# Designing a minibinder against an Arf-GAP domain-containing protein

The target, a eumetazoan Arf-GAP domain-containing protein: MSSRADKAAKGQKDKHHAILRELVQEPTNKTCAECLAKGPRWSSWSLGVFVCIRCAGIHRNLGVHISKMKSIDLDSWTPEQLQNVLRWGNKRAAEYYECYLPKDFTRPQATHALEAFIRNKYEKKLYIKKDGEPPENPQSKVDRLKNDSREDKEKEKKTTSTASRQRRAEKKVDLSK

The starting minibinder, 74 residues long: MADLLYEALQEVVQYKADQGFSERQKRRIRREVMRRITPEKIDRLLEKAEKSDNPVDAVFDAGERLFKEALREQ

This is the structural model for those sequences.
Amino acid sequence: MSSRADKAAKGQKDKHHAILRELVQEPTNKTCAECLAKGPRWSSWSLGVFVCIRCAGIHRNLGVHISKMKSIDLDSWTPEQLQNVLRWGNKRAAEYYECYLPKDFTRPQATHALEAFIRNKYEKKLYIKKDGEPPENPQSKVDRLKNDSREDKEKEKKTTSTASRQRRAEKKVDLSK
Amino acid sequence: MADLLYEALQEVVQYKADQGFSERQKRRIRREVMRRITPEKIDRLLEKAEKSDNPVDAVFDAGERLFKEALREQ
Repeated sequence: MSSRADKAAKGQKDKHHAILRELVQEPTNKTCAECLAKGPRWSSWSLGVFVCIRCAGIHRNLGVHISKMKSIDLDSWTPEQLQNVLRWGNKRAAEYYECYLPKDFTRPQATHALEAFIRNKYEKKLYIKKDGEPPENPQSKVDRLKNDSREDKEKEKKTTSTASRQRRAEKKVDLSK
Repeated sequence: MADLLYEALQEVVQYKADQGFSERQKRRIRREVMRRITPEKIDRLLEKAEKSDNPVDAVFDAGERLFKEALREQ
């Protein structure tokens, strides 16, 4: 396990974790997107939000077609997954998905009620901004990741069109190096 | 990493216990689970998670198994 490949992979994982740790320190990301519990350590990378363990479990139950979960601390993140959480974050996700919450809305605290709220928000999309657009790409942080990964990803896409069976982004060697 | 995985397992067990158990039952379940988390189980879970396409599911599945075992032993 002391090969150069192992050392390089560990270095990339450490860079991704550093970016994620900085990101979760932003004021709106320091609390769970759903229940506002402090110190979320889990994320829906597809929705771009950071959540506590309880809400991570609820997100798992939604299914991968709605929410794709990762841990902030235990998982390796691809540049695309990092790009998406950099693009969204809890603030922008709330502005989009919670745009039309009722005026007297009170966030549920009981797990069952919270599960219903989360399904209403992301599965049924009851409060979504109907004519809204996704957030624009946050250029400064994405540019650091793109220099290491997106240019290689563009070349890898053209090269791996015949290797479509490896659709898992984290297997792209050029992106990880 | 082992410490982070240990904390994640405890969080999953707490999440499962919060779904329908009294405070007394929750405390008992937590104690039983903590007795069952050994360094060997942590090492095996780390190895499994590193090889898994979905480490989050591996951690949740392990936590759910620990939860069920703690219930069954009582």

The site combines the target's helical residues I53, R54, A56, G57 and R60, its strand residues W42 and M69, and a loop bearing D73, L74 and D75. The binder meets it mainly through helices 1 and 4. All structures here are predicted, and every binding outcome is computed from their interfaces rather than measured. Substitutions always refer to the binder.

## The helical face around target I53 and R60

The first mutant, E11->R + Y15->F + F60->Y + D61->S, has lower predicted affinity than the start. Originally, binder E11 hydrogen-bonds to target W42, Y15 rests on target R54 and G57, F60 covers the patch around target W42 and I53, and D61 pairs with target R60. The mutant cannot be placed reliably, so the responsible change is unknown.

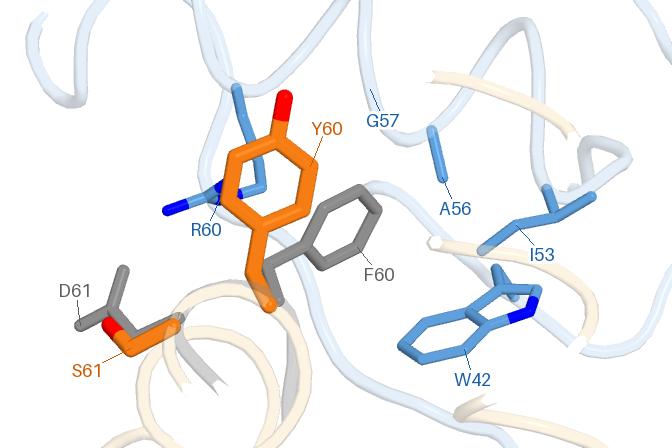
F60->Y + D61->S overlaid on the earlier pose near target W42, I53 and R60, with old side chains gray, new ones orange and target residues blue. The close-ups each come from a single predicted structure, whose polar contacts are dashed; the text counts only contacts that most of the models share.

With Y15->L + K16->R, computed binding is about level with the start, which remains the running best. Leucine keeps the tyrosine's contact with target R54 but loses G57, and binder F60 slips off target A56. Neither side chain at 16 engages the target steadily. Position 15 apparently needs no aromatic ring.

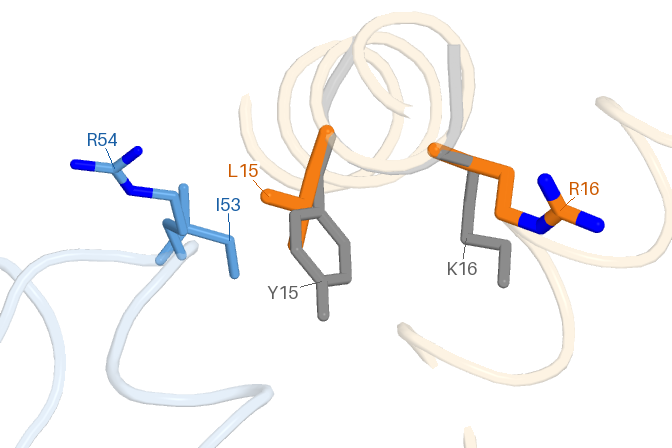
Y15->L + K16->R beside target I53 and R54, with the old binder overlaid on the new pose.

Computed binding goes down with D53->R + F60->M + E64->I. Binder D53 has no stable contact to lose, but the other substitutions remove the ring at 60 and a salt bridge to target R60. Either could matter, though the new pose is too uncertain to tell.

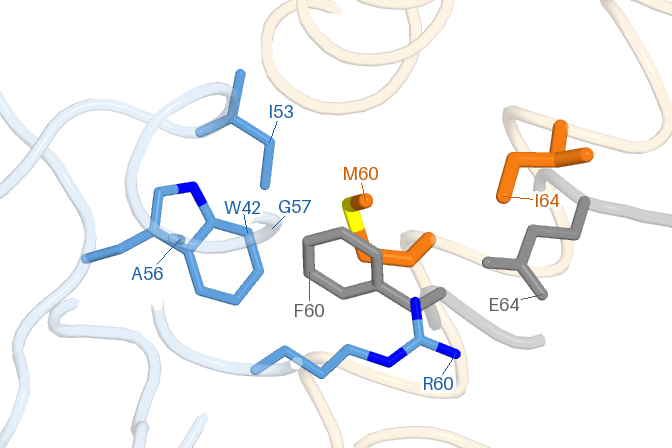
F60->M + E64->I near target W42, I53 and R60.

## Helix 4 and the target's M69 to D75 stretch

N54->S + P55->A raises predicted affinity and becomes the running best. In the binder's loop, S54 hydrogen-bonds to the backbone of target M69, a contact the asparagine lacks. At the start of helix 4, proline merely leans on target D75, whereas alanine touches target L74 and makes a backbone hydrogen bond to D75. Proline has no amide hydrogen to donate, which plausibly explains that new bond.

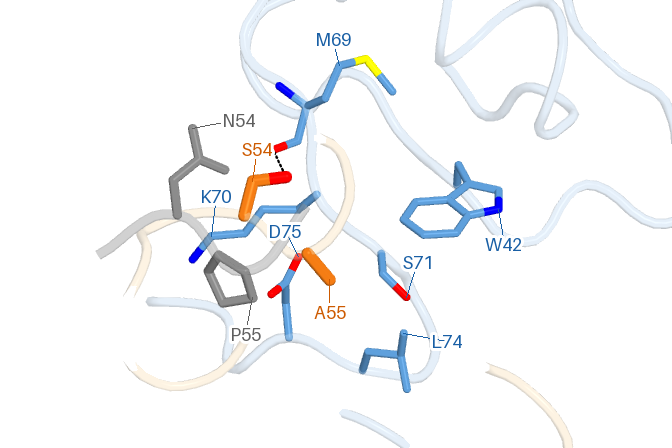
N54->S + P55->A with target M69, L74 and D75.

V56->T + D57->V leaves computed binding essentially unchanged and is not kept. Threonine retains valine's packing on target W42 and M69, loses R60 and K70, and adds hydrogen bonds to target D75 and the S71 backbone. Meanwhile, binder position 57 gives up its salt bridge to target R60. Gains and losses may cancel.

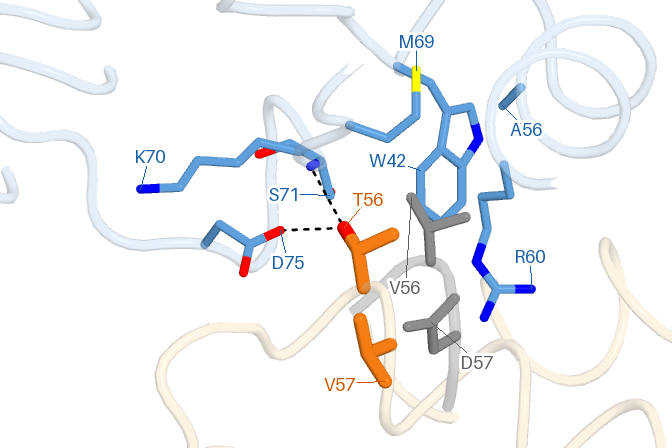
V56->T + D57->V among target W42, R60, M69, S71 and D75.

Predicted affinity is lower for R31->Y + A55->S + V56->E. Binder S55 keeps alanine's contacts and adds a hydrogen bond to target D75. E56 forms a salt bridge with target R60 but loses valine's packing on K70 and neither residue at 31, in helix 2, has a lasting target contact. These contacts do not explain the decline.

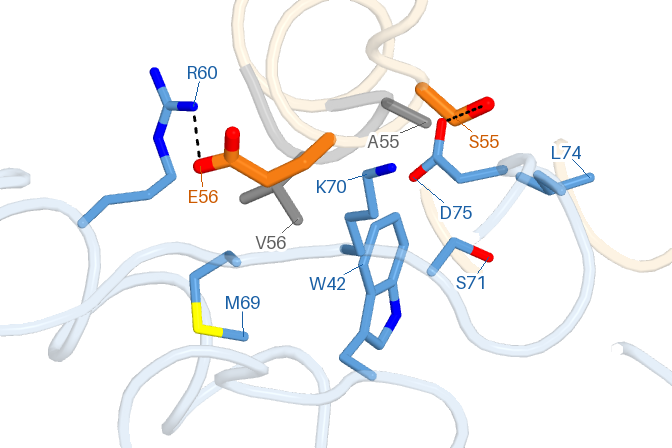
A55->S + V56->E with target W42, R60, L74 and D75.

R65->A alone makes computed binding go up, and it is carried forward. Neither side chain at this helix 4 position holds onto the target, so the effect is presumably indirect. Alanine favors helices, and removing a positive charge may suit an arginine-rich site.

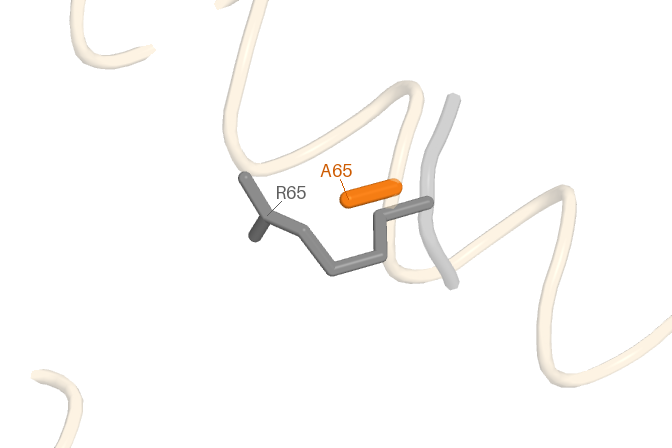
R65->A, with no target residue near enough to draw.

M1->P + Y15->V + V56->E gives higher predicted affinity and is the new running best. Binder P1 only grazes target L74, where methionine packs, and V15 keeps target R54 while releasing I53. E56 retains most of valine's packing and adds a salt bridge to target R60 and a backbone hydrogen bond to D75. Binder Q19 gains contact with target T111, while the contacts of binder A8 and E11 with target W42 weaken and S54 loses its hydrogen bond. Because V56->E also occurs in a losing mutant, it cannot take the credit alone.

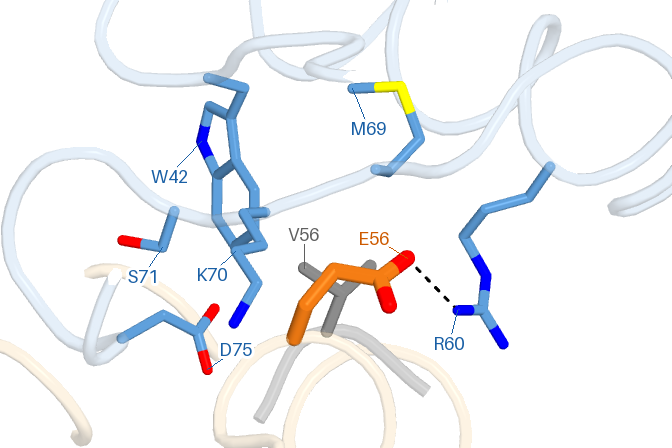
V56->E among target W42, R60, M69 and D75.

## Binder helix 3

P39->D makes no appreciable difference to predicted affinity, so proline stays. Neither residue makes steady contact with the target, and the added charge has no evident partner.

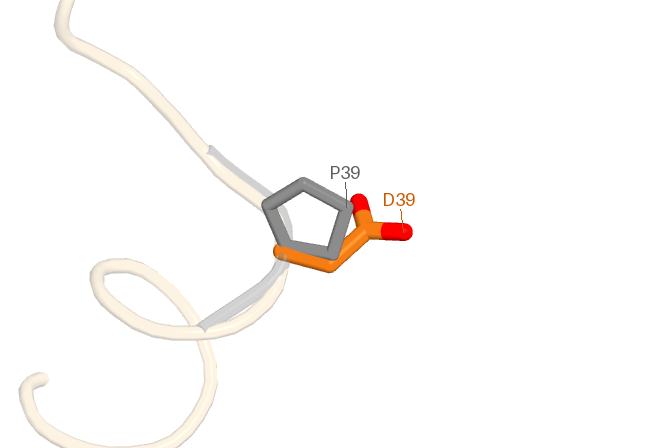
P39->D, with the old binder overlaid on the new pose and no target residue within drawing range.

## Binder positions 55 and 60

Computed binding goes down sharply with A8->G + Q19->D + A55->V + F60->M. Binder M60 still touches target I53, A56 and R60, but loses the ring's contacts with W42 and G57. G8 gives up alanine's faint contacts and may loosen helix 1, while D19 hardly reaches target T111. V55 keeps alanine's interactions and adds packing on target D75. New salt bridges from binder E7 and E11 to target R41 apparently cannot compensate.

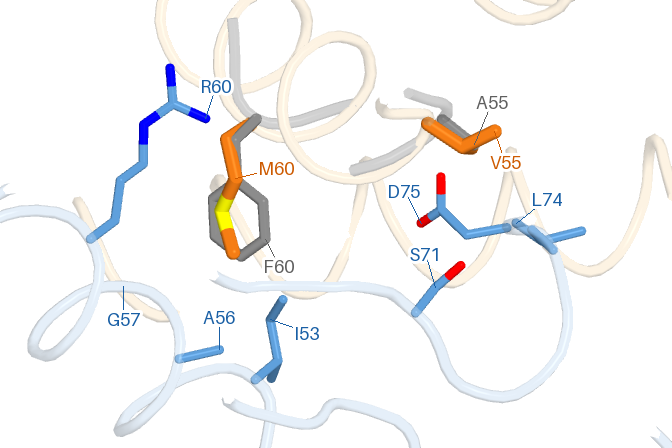
A55->V + F60->M with target I53, A56, R60, L74 and D75.

For A55->Q + F60->L, predicted affinity is much lower. No trustworthy pose emerges, so explanations are tentative. Glutamine may crowd the space alanine occupies beside target L74 and D75, and leucine lacks phenylalanine's broad, flat face.

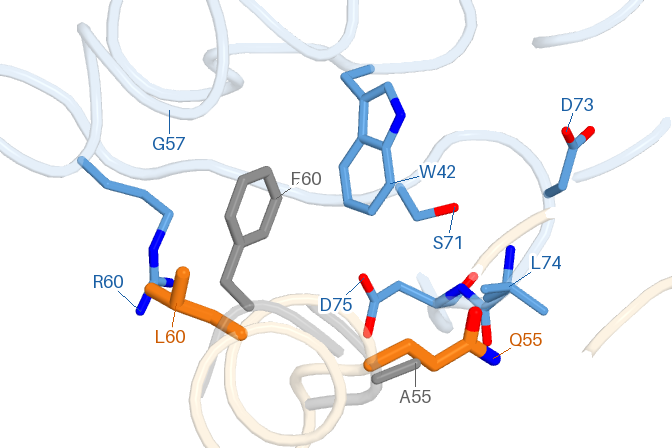
A55->Q + F60->L overlaid on the earlier pose near target W42, R60, L74 and D75.

Q19->T + F60->Q also lowers predicted affinity. Binder T19 only brushes target T111 and H112. Q60 keeps target R60 alone, abandoning W42, I53, A56 and G57, probably because a polar amide suits that nonpolar patch poorly. Binder E56 shifts toward target A56 and G57, losing its salt bridge and its bond to target D75, although binder S54 regains its hydrogen bond.

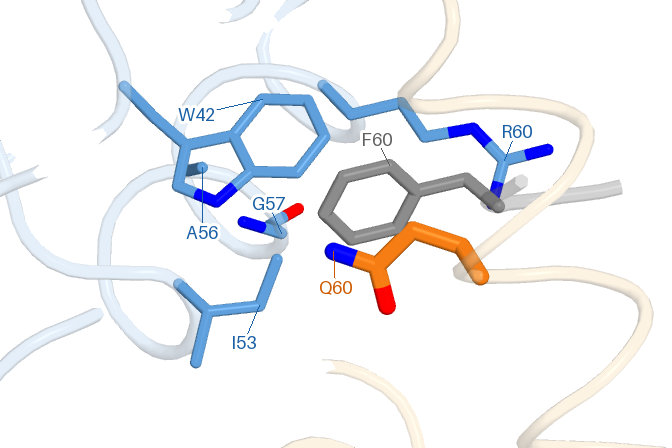
F60->Q against target W42, I53, A56, G57 and R60.

## Helix 1 along target R41, I53 and L74

L5->I + V12->G + S54->E sends computed binding far down. Binder I5 sits more firmly on target L74 than leucine does, but G12 loses valine's packing on target I53 and may destabilize the helix. E54, like serine, scarcely touches target D75, though it brings a like charge nearby. Binder D3 and L4 pick up target R41 while Q19 leaves target T111, suggesting that helix 1 shifts.

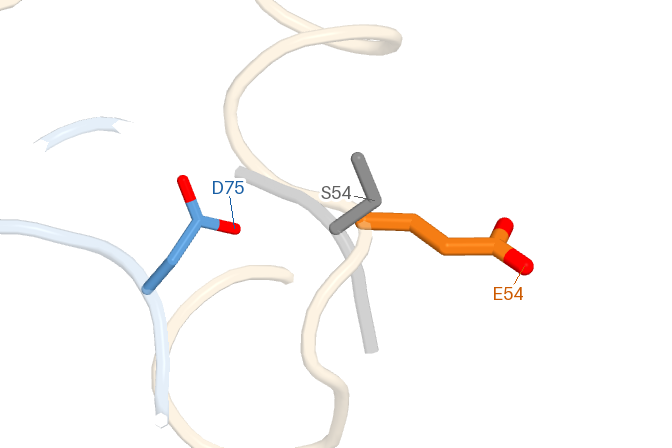
S54->E beside target D75.

Predicted affinity falls steeply with L5->G + E11->M + V12->I + D57->R. Binder M11 keeps target I53 and adds R54, but G5 loses a light contact with target L74, and I12, despite being larger than valine, loses target I53. R57 replaces a salt-bridge partner of target R60 with a like charge. Binder D61 loses its bridge too, and Q19 leaves target T111. Repulsion and poorer packing may both contribute.

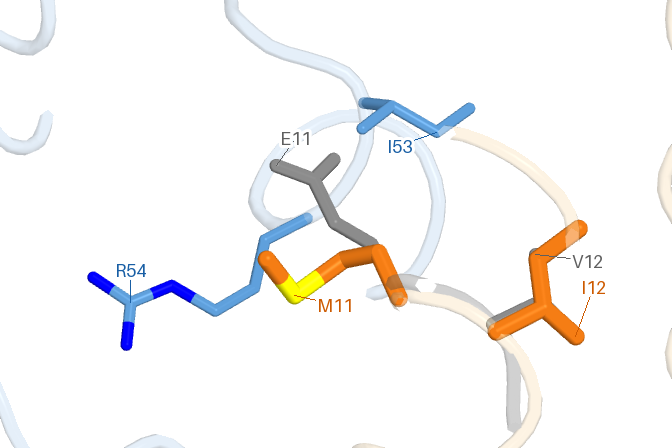
E11->M + V12->I near target I53 and R54, with the old binder overlaid on the new pose.

With L4->I + A8->M + Q19->E + E73->A, computed binding goes up, and the mutant becomes the running best. Binder I4 packs against target D73 and L74, which leucine only skims. M8 lies on target R41, W42 and L74, plausibly filling space that alanine leaves open. E19 turns packing on target T111 into a hydrogen bond with its backbone, and binder position 73 has no steady contact either way. Binder L5 settles onto target L74, and E7 and D18 form salt bridges with target R41 and R54 respectively, while E56 lets go of target K70. No substitution is tested alone, so the gain belongs to the set.

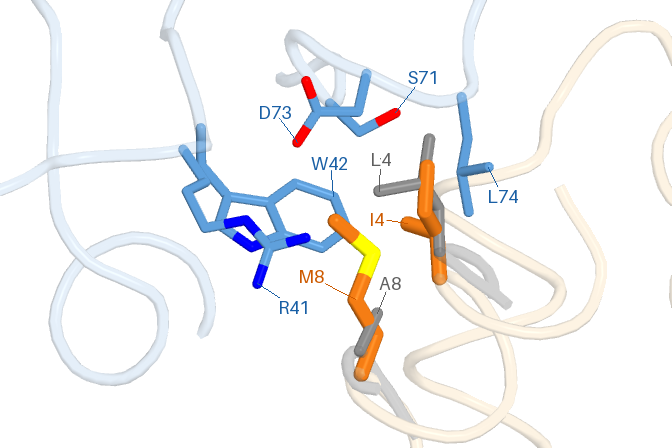
L4->I + A8->M with target R41, W42, D73 and L74, the old binder overlaid on the new pose.

## The whole interface

The best design overall carries M1->P + L4->I + A8->M + Y15->V + Q19->E + N54->S + P55->A + V56->E + R65->A + E73->A. Its predicted affinity is far higher than the start's, and its interface is modelled with confidence.

Its sequence: PADILYEMLQEVVQVKADEGFSERQKRRIRREVMRRITPEKIDRLLEKAEKSDSAEDAVFDAGEALFKEALRAQ

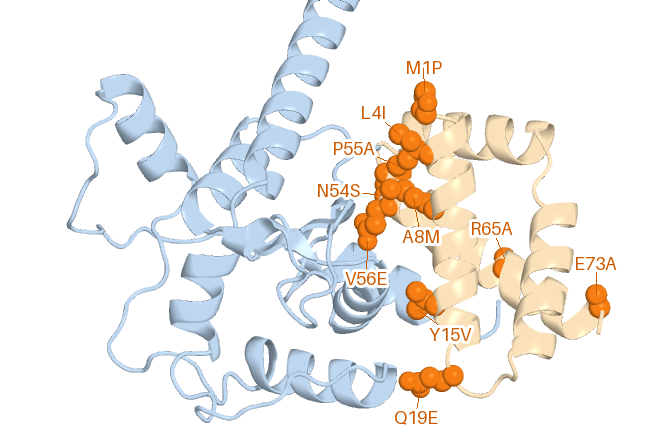
The final complex, with the target pale blue, the binder pale orange and side chains that differ from the start as orange spheres.

The predictions favor a nonpolar center, with binder F60 covering target W42, I53, A56 and G57. Every mutant replacing it fares worse, although each carries other substitutions. Along helix 1, they favor hydrophobic side chains at 4, 5 and 8 against target L74, with M8 also reaching W42, and valine at 12 against target I53. Binder position 15 tolerates smaller aliphatic residues, and alanine at 55 offers a backbone hydrogen bond to target D75.

Around this center, the favored design uses acidic side chains: binder 56, 57 and 61 for target R60, 7 and 11 for target R41, 18 for target R54, and 19 for the target's T111 backbone. Away from the contacts, alanine is preferred to arginine at binder 65. The predictions argue against glycine in helix 1, positive charge facing target R60, and trading central packing for extra polar contacts.